A tryptophan in a loop of the target, a chitin-binding type-3 domain-containing protein from the Terrabacteria group, marked the site addressed by this 124-residue nanobody. All structures and binding effects described here were predicted by computation, and none was measured in the laboratory.

Target sequence: MTRGKAKQLRAAIEAASASLDDQTASTVPELYPEWDPSKLYTAGDRVQYGGVLYKCLQAHTAQETWSPTASPSLWAQVLGETPSEWVQPDSTNPYMKGDKVIFNGQIYASVIDNNVWSPSAYPAGWEAVPC

Starting nanobody: EVQLVESGGGLVRAGGSLRLSCAASLRSSSLIIEPMGWFRQDPGKEREFVAAIEWDDGSTSYPDSVKGRFTISKDNARNAVYLQMNNLKPEDTAVYYCAVMVYDSSTYYHNNYWGQGTQVTVSS

Co-folded model of the target and the binder:
Amino acid sequence: MTRGKAKQLRAAIEAASASLDDQTASTVPELYPEWDPSKLYTAGDRVQYGGVLYKCLQAHTAQETWSPTASPSLWAQVLGETPSEWVQPDSTNPYMKGDKVIFNGQIYASVIDNNVWSPSAYPAGWEAVPC
Amino acid sequence: EVQLVESGGGLVRAGGSLRLSCAASLRSSSLIIEPMGWFRQDPGKEREFVAAIEWDDGSTSYPDSVKGRFTISKDNARNAVYLQMNNLKPEDTAVYYCAVMVYDSSTYYHNNYWGQGTQVTVSS
């Protein structure tokens, strides 16, 4: 792949990923460009920083000292506000402590690592999260 | 620190019965079984939950596809679970895996362990 082709593909990925909702986008921060301390940003722009997805809150030109973690007035973390439905894991993709799922219309958080059990099969491994 | 030994699989005609067994070897007194149960899987497909039993209160769980036909039970002394499979259908054909969640009271960590699997084949 040529350097010019790689830039074209990156630009296309960035344009397409702009339409993802926050829930989906928060699961794939690697689709977004890394924060660039010299770039002009506008509200709604998404960047990754330290593996975490952020959304620009107000237009500004970035500076080295205005990183997303240092600048909560300029950047907000993109959070998955609605968990995904529970899906039966195998040995490679267990739920980890703090992971949230929807199961039978209720949100649960795993209270353990390595959790392959549903909230109905292993209620003690999950904590109901109030709406 | 935990090993699972499954047995009881085999070939049976539709309408027949099989009983699967799975025993957990716990290498430390700090290890506590929480749920234990059975899953099944065809090659190239996702694993499907079949049955679970909570070690504490004996509560059982089954999907609709096996409810009324399959029964899970436990033997606390042997750290074992059994799956009685009645009125077997060709669609019950799969590799059946035993699984257990184990809490280590000395480290406060939870781990899930899987057996090697046992083949169940139901012929029409």
């Amino acid at each position: 792949m040529t350097r010019g082709k790689a830039k074209q593909l990156r630009a296309a990925i960035e344009a397409a990923s702009a339409s993802l909702d926050d829930q989906t986008a928060s699961t794939v921060p690697e689709l977004y460009p890394e924060w660039d301390p010299s770039k002009l940003y506008t509200a709604g722009d998404r960047v990754q920083y330290g593996g975490v997805l952020y959304k620009c809150l107000q237009a500004h030109t970035a500076q080295e000292t205005w990183s997303p973690t240092a600048s909560p007035s300029l950047w907000a973390q993109v959070l998955g506000e609605t968990p995904s439905e529970w899906v039966q894991p195998d040995s490679t993709n267990p739920y980890m402590k703090g992971d949230k799922v929807i199961f039978n219309g209720q949100i649960y958080a795993s209270v353990i690592d390595n959790n392959v059990w549903s909230p109905s099969a292993y209620p003690a491994g999950w904590e109901a999260v109030p709406c | 620190e935990v090993q699972l030994v499954e047995s009881g699989g085999g070939l049976v005609r539709a309408g027949g019965s099989l009983r699967l067994s799975c025993a957990a070897s716990l290498r430390s007194s700090s290890l506590i079984i929480e749920p234990m149960g059975w899953f099944r899987q065809d090659p190239g497909k996702e694993r499907e939950f079949v049955a679970a039993i909570e070690w504490d209160d004996g509560s059982t769980s089954y999907p609709d596809s096996v409810k009324g036909r399959f029964t899970i039970s436990k033997d606390n002394a042997r750290n074992a679970v059994y799956l009685q499979m009645n009125n077997l259908k060709p669609e019950d054909t799969a590799v059946y895996y035993c699984a257990v969640m184990v809490y280590d009271s000395s480290t406060y960590y939870h781990n899930n362990y899987w057996g090697q699997g046992t083949q169940v084949t139901v012929s029409s």

Numbering is sequential along each chain rather than by an antibody scheme. In the starting model, target Trp117 was surrounded by binder Pro35, Phe39, Ala52, Ala99, Met101 and Asn112. Nearby, target Ala121 and Tyr122 faced CDR1, CDR2 and the framework, while target Ile112, Asn114 and Val116 lay mainly against CDR3. Each round introduced binder substitutions into the best design so far, termed the reference, and was compared with it.

## Round 1: M36L

M36L was evaluated for its effect on binding, and the prediction was neutral. Binder Met36, in CDR1, only grazed target Trp117, as did leucine. Exchanging hydrophobic side chains at so marginal a contact apparently mattered little, and methionine was kept.

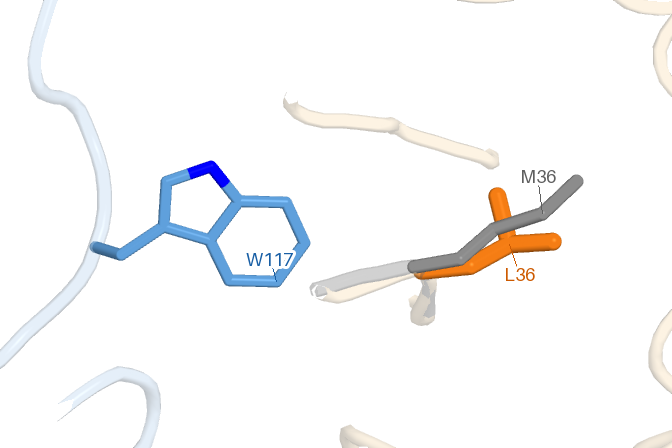
M36L beside target Trp117, with the old side chain in gray, the new one in orange and target residues in blue. The close-ups each come from a single predicted structure, whose polar contacts are dashed; a bond that most other predictions lack is treated as absent in the text.

## Round 2: N111D

The N111D variant was predicted to keep about the same affinity. In CDR3, the hydrogen bond from binder Asn111 to target Asn114 gave way to a faint contact. Binder Ala52 also gained packing against target Ala121, while binder Trp114 lost it against target Val116. These shifts may have balanced out, and the reference was unchanged.

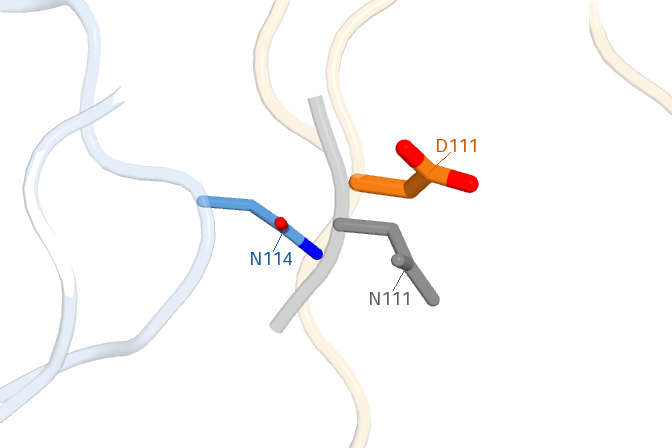
N111D and target Asn114.

## Round 3: E34L+P35I

For predicted binding, E34L+P35I in CDR1 was beneficial. Binder Glu34 had hydrogen-bonded to and rested against target Tyr122, which leucine scarcely reached. Ile35, like the proline before it, lay against target Trp117 and Tyr122. A branched hydrocarbon may have fitted these rings better, or removing a charge may have helped, but neither substitution was tested alone. The pair entered the reference.

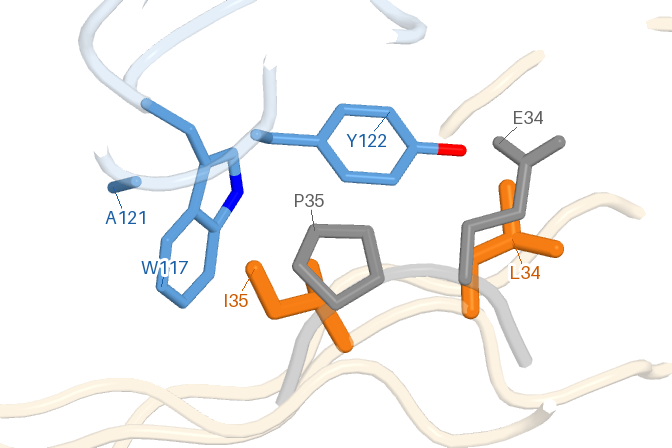
E34L+P35I with target Trp117, Ala121 and Tyr122.

## Round 4: V100M

V100M received an unfavorable prediction for binding. Both valine and methionine at this CDR3 position made only glancing contact with target Trp117, so the contacts did not explain the decline. Binder Val100 was retained.

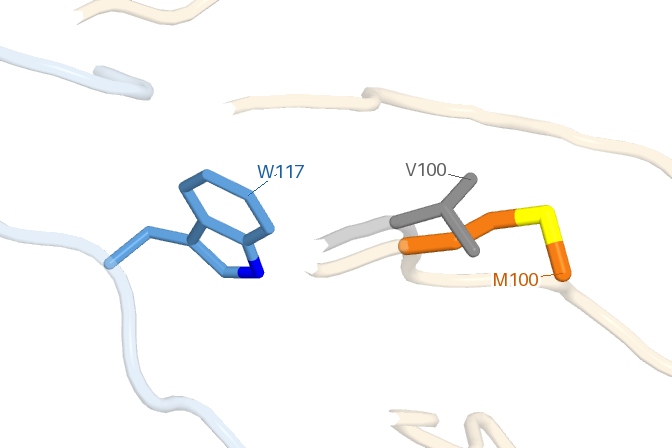
V100M near target Trp117.

## Round 5: H110N

The H110N variant lost affinity in the prediction and was set aside. Binder His110, in CDR3, had leaned against target Ile112 and hydrogen-bonded through its backbone to target Asn114. The asparagine could not be placed reliably, leaving its contacts unknown. A smaller amide may have been a poorer partner for isoleucine than the flat imidazole ring.

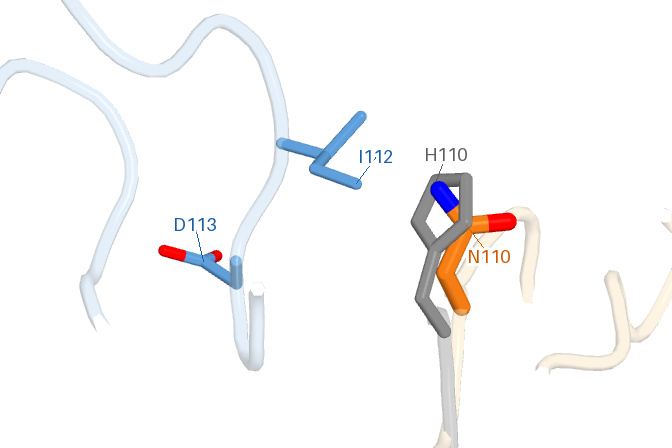
H110N with target Ile112 and Asp113.

## Round 6: A99I+M101F

For modelled binding, A99I+M101F in CDR3 was detrimental. Binder residue 99 still touched target Trp117, and Phe101 added target Asn114 to methionine's partners, target Ile112, Trp117 and Tyr122. However, binder Asn112 lost its hydrogen bond to target Trp117. The added bulk may have crowded the indole, although neither substitution could be blamed individually. Both were discarded.

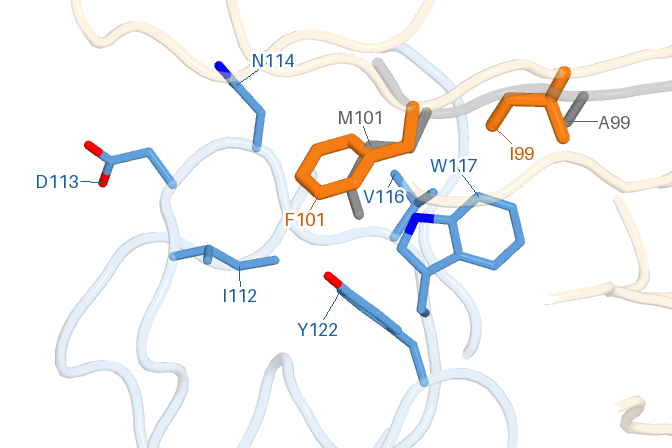
A99I+M101F with target Ile112, Asp113, Asn114, Val116, Trp117 and Tyr122.

## Round 7: A52I

When A52I was evaluated for binding, the computed call was strongly unfavorable. The methyl group of binder Ala52, in CDR2, had sat against target Trp117, whereas the model gave no dependable position for isoleucine. There was probably too little room for a branched side chain, and alanine stayed.

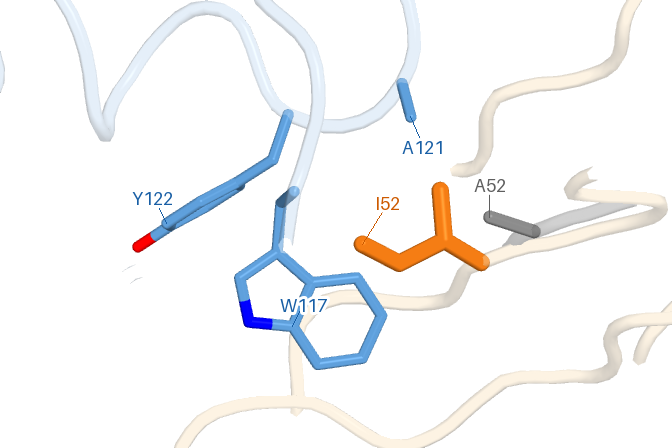
A52I with target Trp117, Ala121 and Tyr122.

## Round 8: N112W

The N112W variant was predicted to lose much of its affinity and was dropped. Binder Asn112, in CDR3, had contacted target Val116 and hydrogen-bonded to target Trp117 and the backbone of target Asn114. The placement of tryptophan was uncertain, but its large ring system plausibly exceeded the space available.

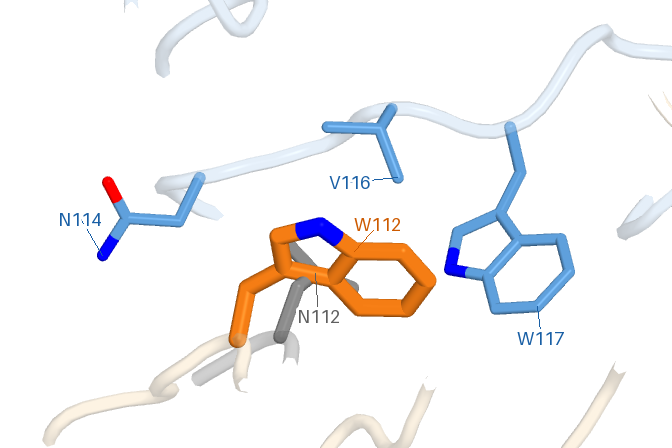
N112W with target Asn114, Val116 and Trp117.

## Round 9: N111A

For predicted binding, N111A was neutral. In the current reference, binder Asn111 merely brushed target Asn114, and alanine made no persistent contact with the target. There appeared to be little to lose by removing the amide in this setting, and the reference stood.

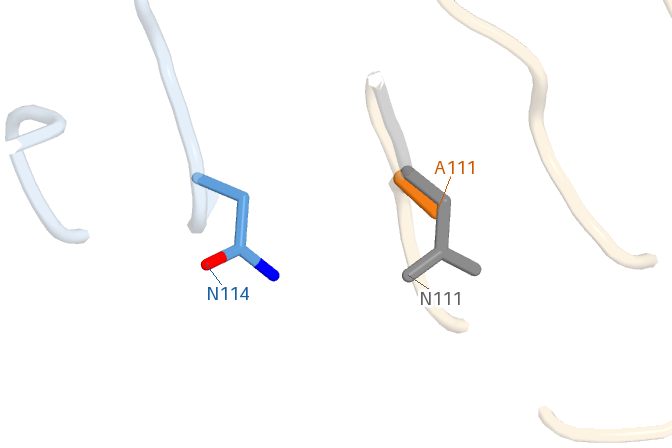
N111A and target Asn114.

## Round 10: N112V

N112V drew a favorable prediction for binding. Valine kept the contact with target Val116 but gave up the hydrogen bonds of binder Asn112 to target Trp117 and the Asn114 backbone. Meanwhile, binder Asn111 regained its hydrogen bond to target Asn114, and binder Ala99 lost its packing against target Trp117. Taken with N112W, this suggested that a compact nonpolar group suited the surface by target Val116. The variant became the reference.

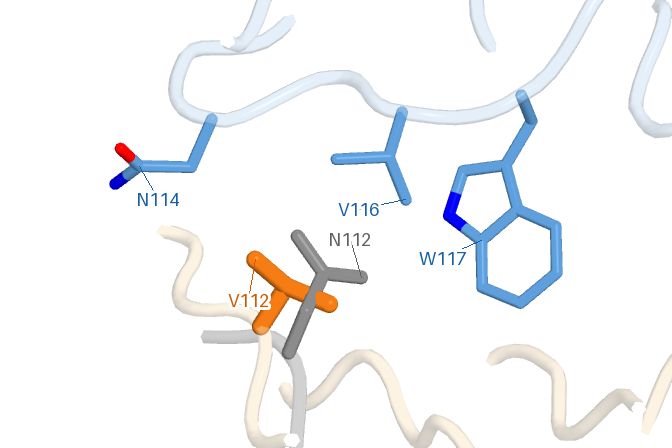
N112V with target Asn114, Val116 and Trp117.

## Round 11: E54V

The E54V variant kept roughly the same computed affinity. Binder Glu54, in CDR2, lay against target Tyr122, and valine did likewise. The contact therefore seemed to need a little hydrocarbon surface rather than a charge. Glutamate remained in the reference.

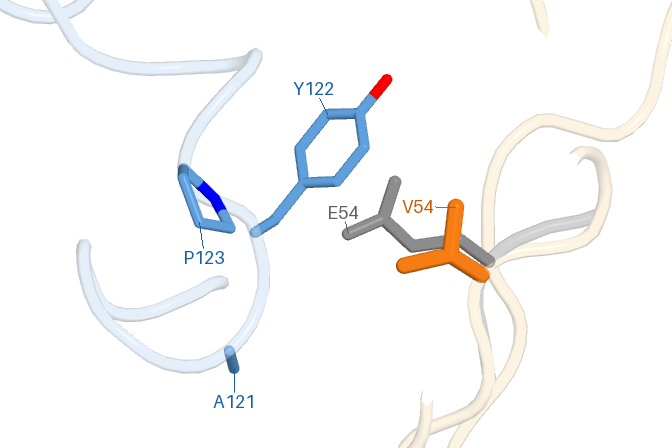
E54V with target Ala121, Tyr122 and Pro123.

## Round 12: S61I

For predicted binding, S61I was strongly detrimental. Serine and isoleucine at this CDR2 position both met target Ala121, so the contacts alone did not account for the loss. The larger, nonpolar side chain may have hindered close approach to the target loop. Binder Ser61 was kept.

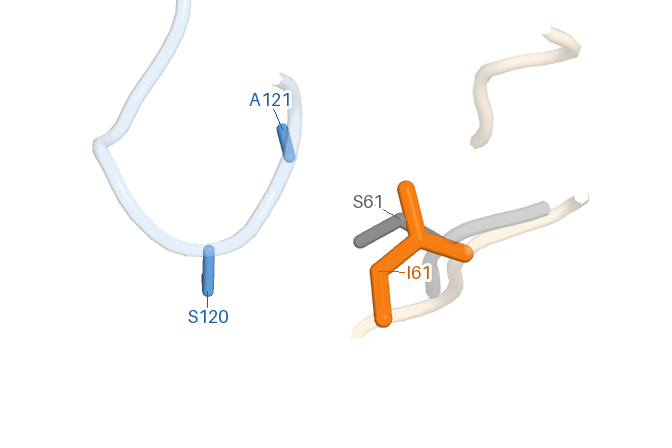
S61I with target Ser120 and Ala121.

## Round 13: N111A

N111A was evaluated again, now alongside binder Val112, and the predicted effect on binding was unfavorable. In this reference binder Asn111 hydrogen-bonded to target Asn114, which alanine only skimmed. The contrast with round 9 suggested that the amide's value depended on its neighbors, perhaps rising once residue 112 could no longer form side-chain hydrogen bonds. Asparagine was retained.

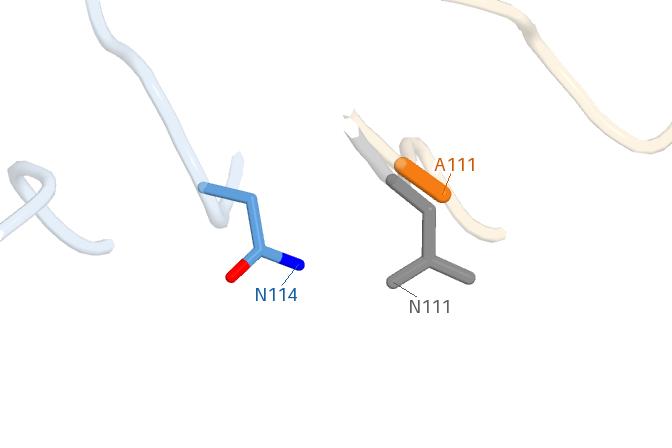
N111A and target Asn114.

## Round 14: H110G

The H110G variant suffered a large predicted loss of affinity and was rejected. Glycine preserved the backbone hydrogen bond to target Asn114 but lost the packing of binder His110 against target Ile112. New hydrogen bonds, from binder Ser61 to the target Ser120 backbone and from binder Tyr109 to target Asn114, did not compensate, nor did renewed contact between binder Ala99 and target Trp117. As with H110N, the ring appeared to matter, and glycine may also have loosened CDR3.

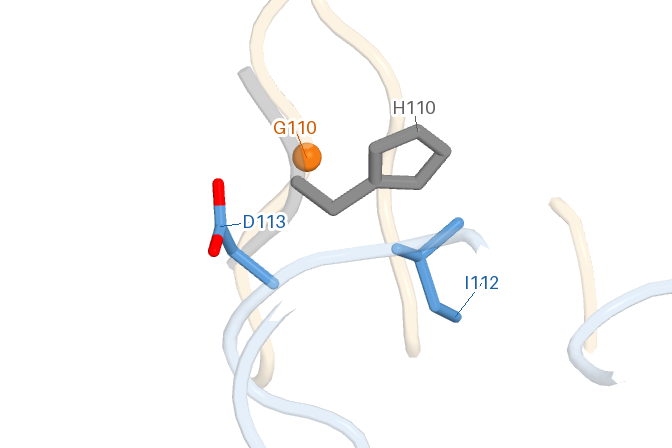
H110G with target Ile112 and Asp113.

## Round 15: I35Y

For modelled binding, I35Y was highly detrimental. Binder Ile35, in CDR1, had contacted both target Trp117 and Tyr122, but tyrosine could not be positioned with confidence. A site that accommodated proline and isoleucine was probably too tight for a phenol ring. Isoleucine stayed.

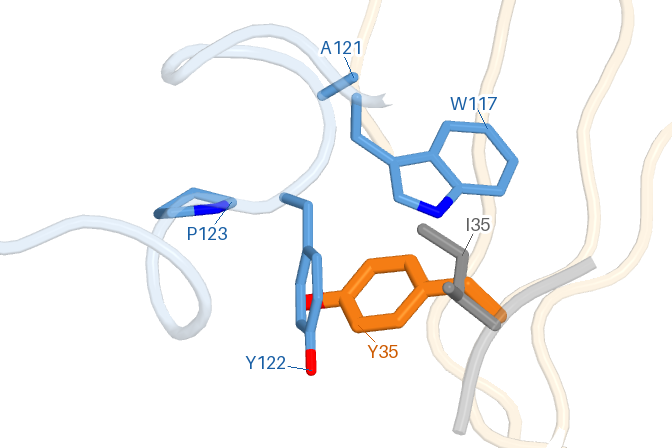
I35Y with target Trp117, Ala121, Tyr122 and Pro123.

## Round 16: M101Q

M101Q was assessed for binding, and the computed call was favorable. Glutamine preserved the packing of binder Met101 against target Ile112 and Trp117, and added hydrogen bonds to target Trp117 and the backbone of target Asp113 and Asn114. Binder Ala99 also regained contact with target Trp117, while binder Tyr109 hydrogen-bonded to target Asn114 and binder Val112 settled against it. Similar in length to methionine, glutamine probably filled the same space while satisfying the loop's polar groups. It was carried forward.

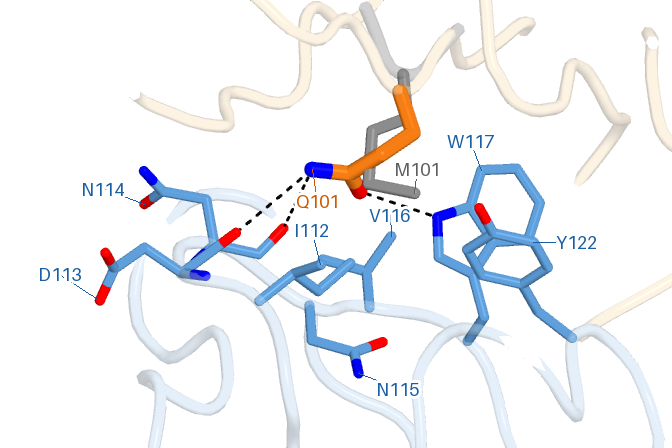
M101Q with target Ile112, Asp113, Asn114, Asn115, Val116, Trp117 and Tyr122.

## Final design and target preferences

The best design overall carried E34L+P35I+M101Q+N112V. It was predicted to bind far better than the starting nanobody, with moderate confidence in the modelled interface.

Final nanobody: EVQLVESGGGLVRAGGSLRLSCAASLRSSSLIILIMGWFRQDPGKEREFVAAIEWDDGSTSYPDSVKGRFTISKDNARNAVYLQMNNLKPEDTAVYYCAVQVYDSSTYYHNVYWGQGTQVTVSS

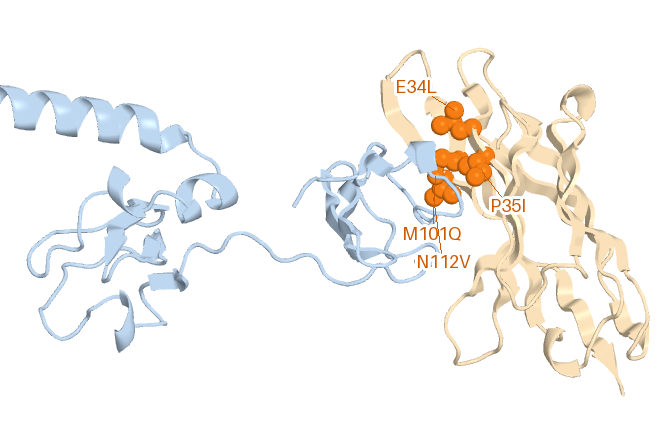
The final complex, with the target in pale blue, the binder in pale orange and side chains that differ from the start as orange spheres.

The predictions favored a close fit around target Trp117 and Tyr122, with a medium aliphatic residue at binder position 35 (isoleucine, tested together with Leu34) and small residues at 52 and 61, the latter facing target Ala121. Binder Ala99 and the framework residues Phe39, Phe49 and Trp114 supplied further packing, though none was varied alone.

Along target Ile112 to Trp117, the predictions favored binder Gln101 for combined packing and hydrogen bonding, the His110 ring against target Ile112, and compact, nonpolar Val112 against target Val116. With that valine present, they also preferred binder Asn111 as a partner for target Asn114. Binder positions 36 and 54 tolerated the replacements tried.

The changes predicted to be worth avoiding were added bulk at binder positions 35, 52, 61 and 112, joint enlargement of 99 and 101, methionine at 100, and loss of the ring at 110.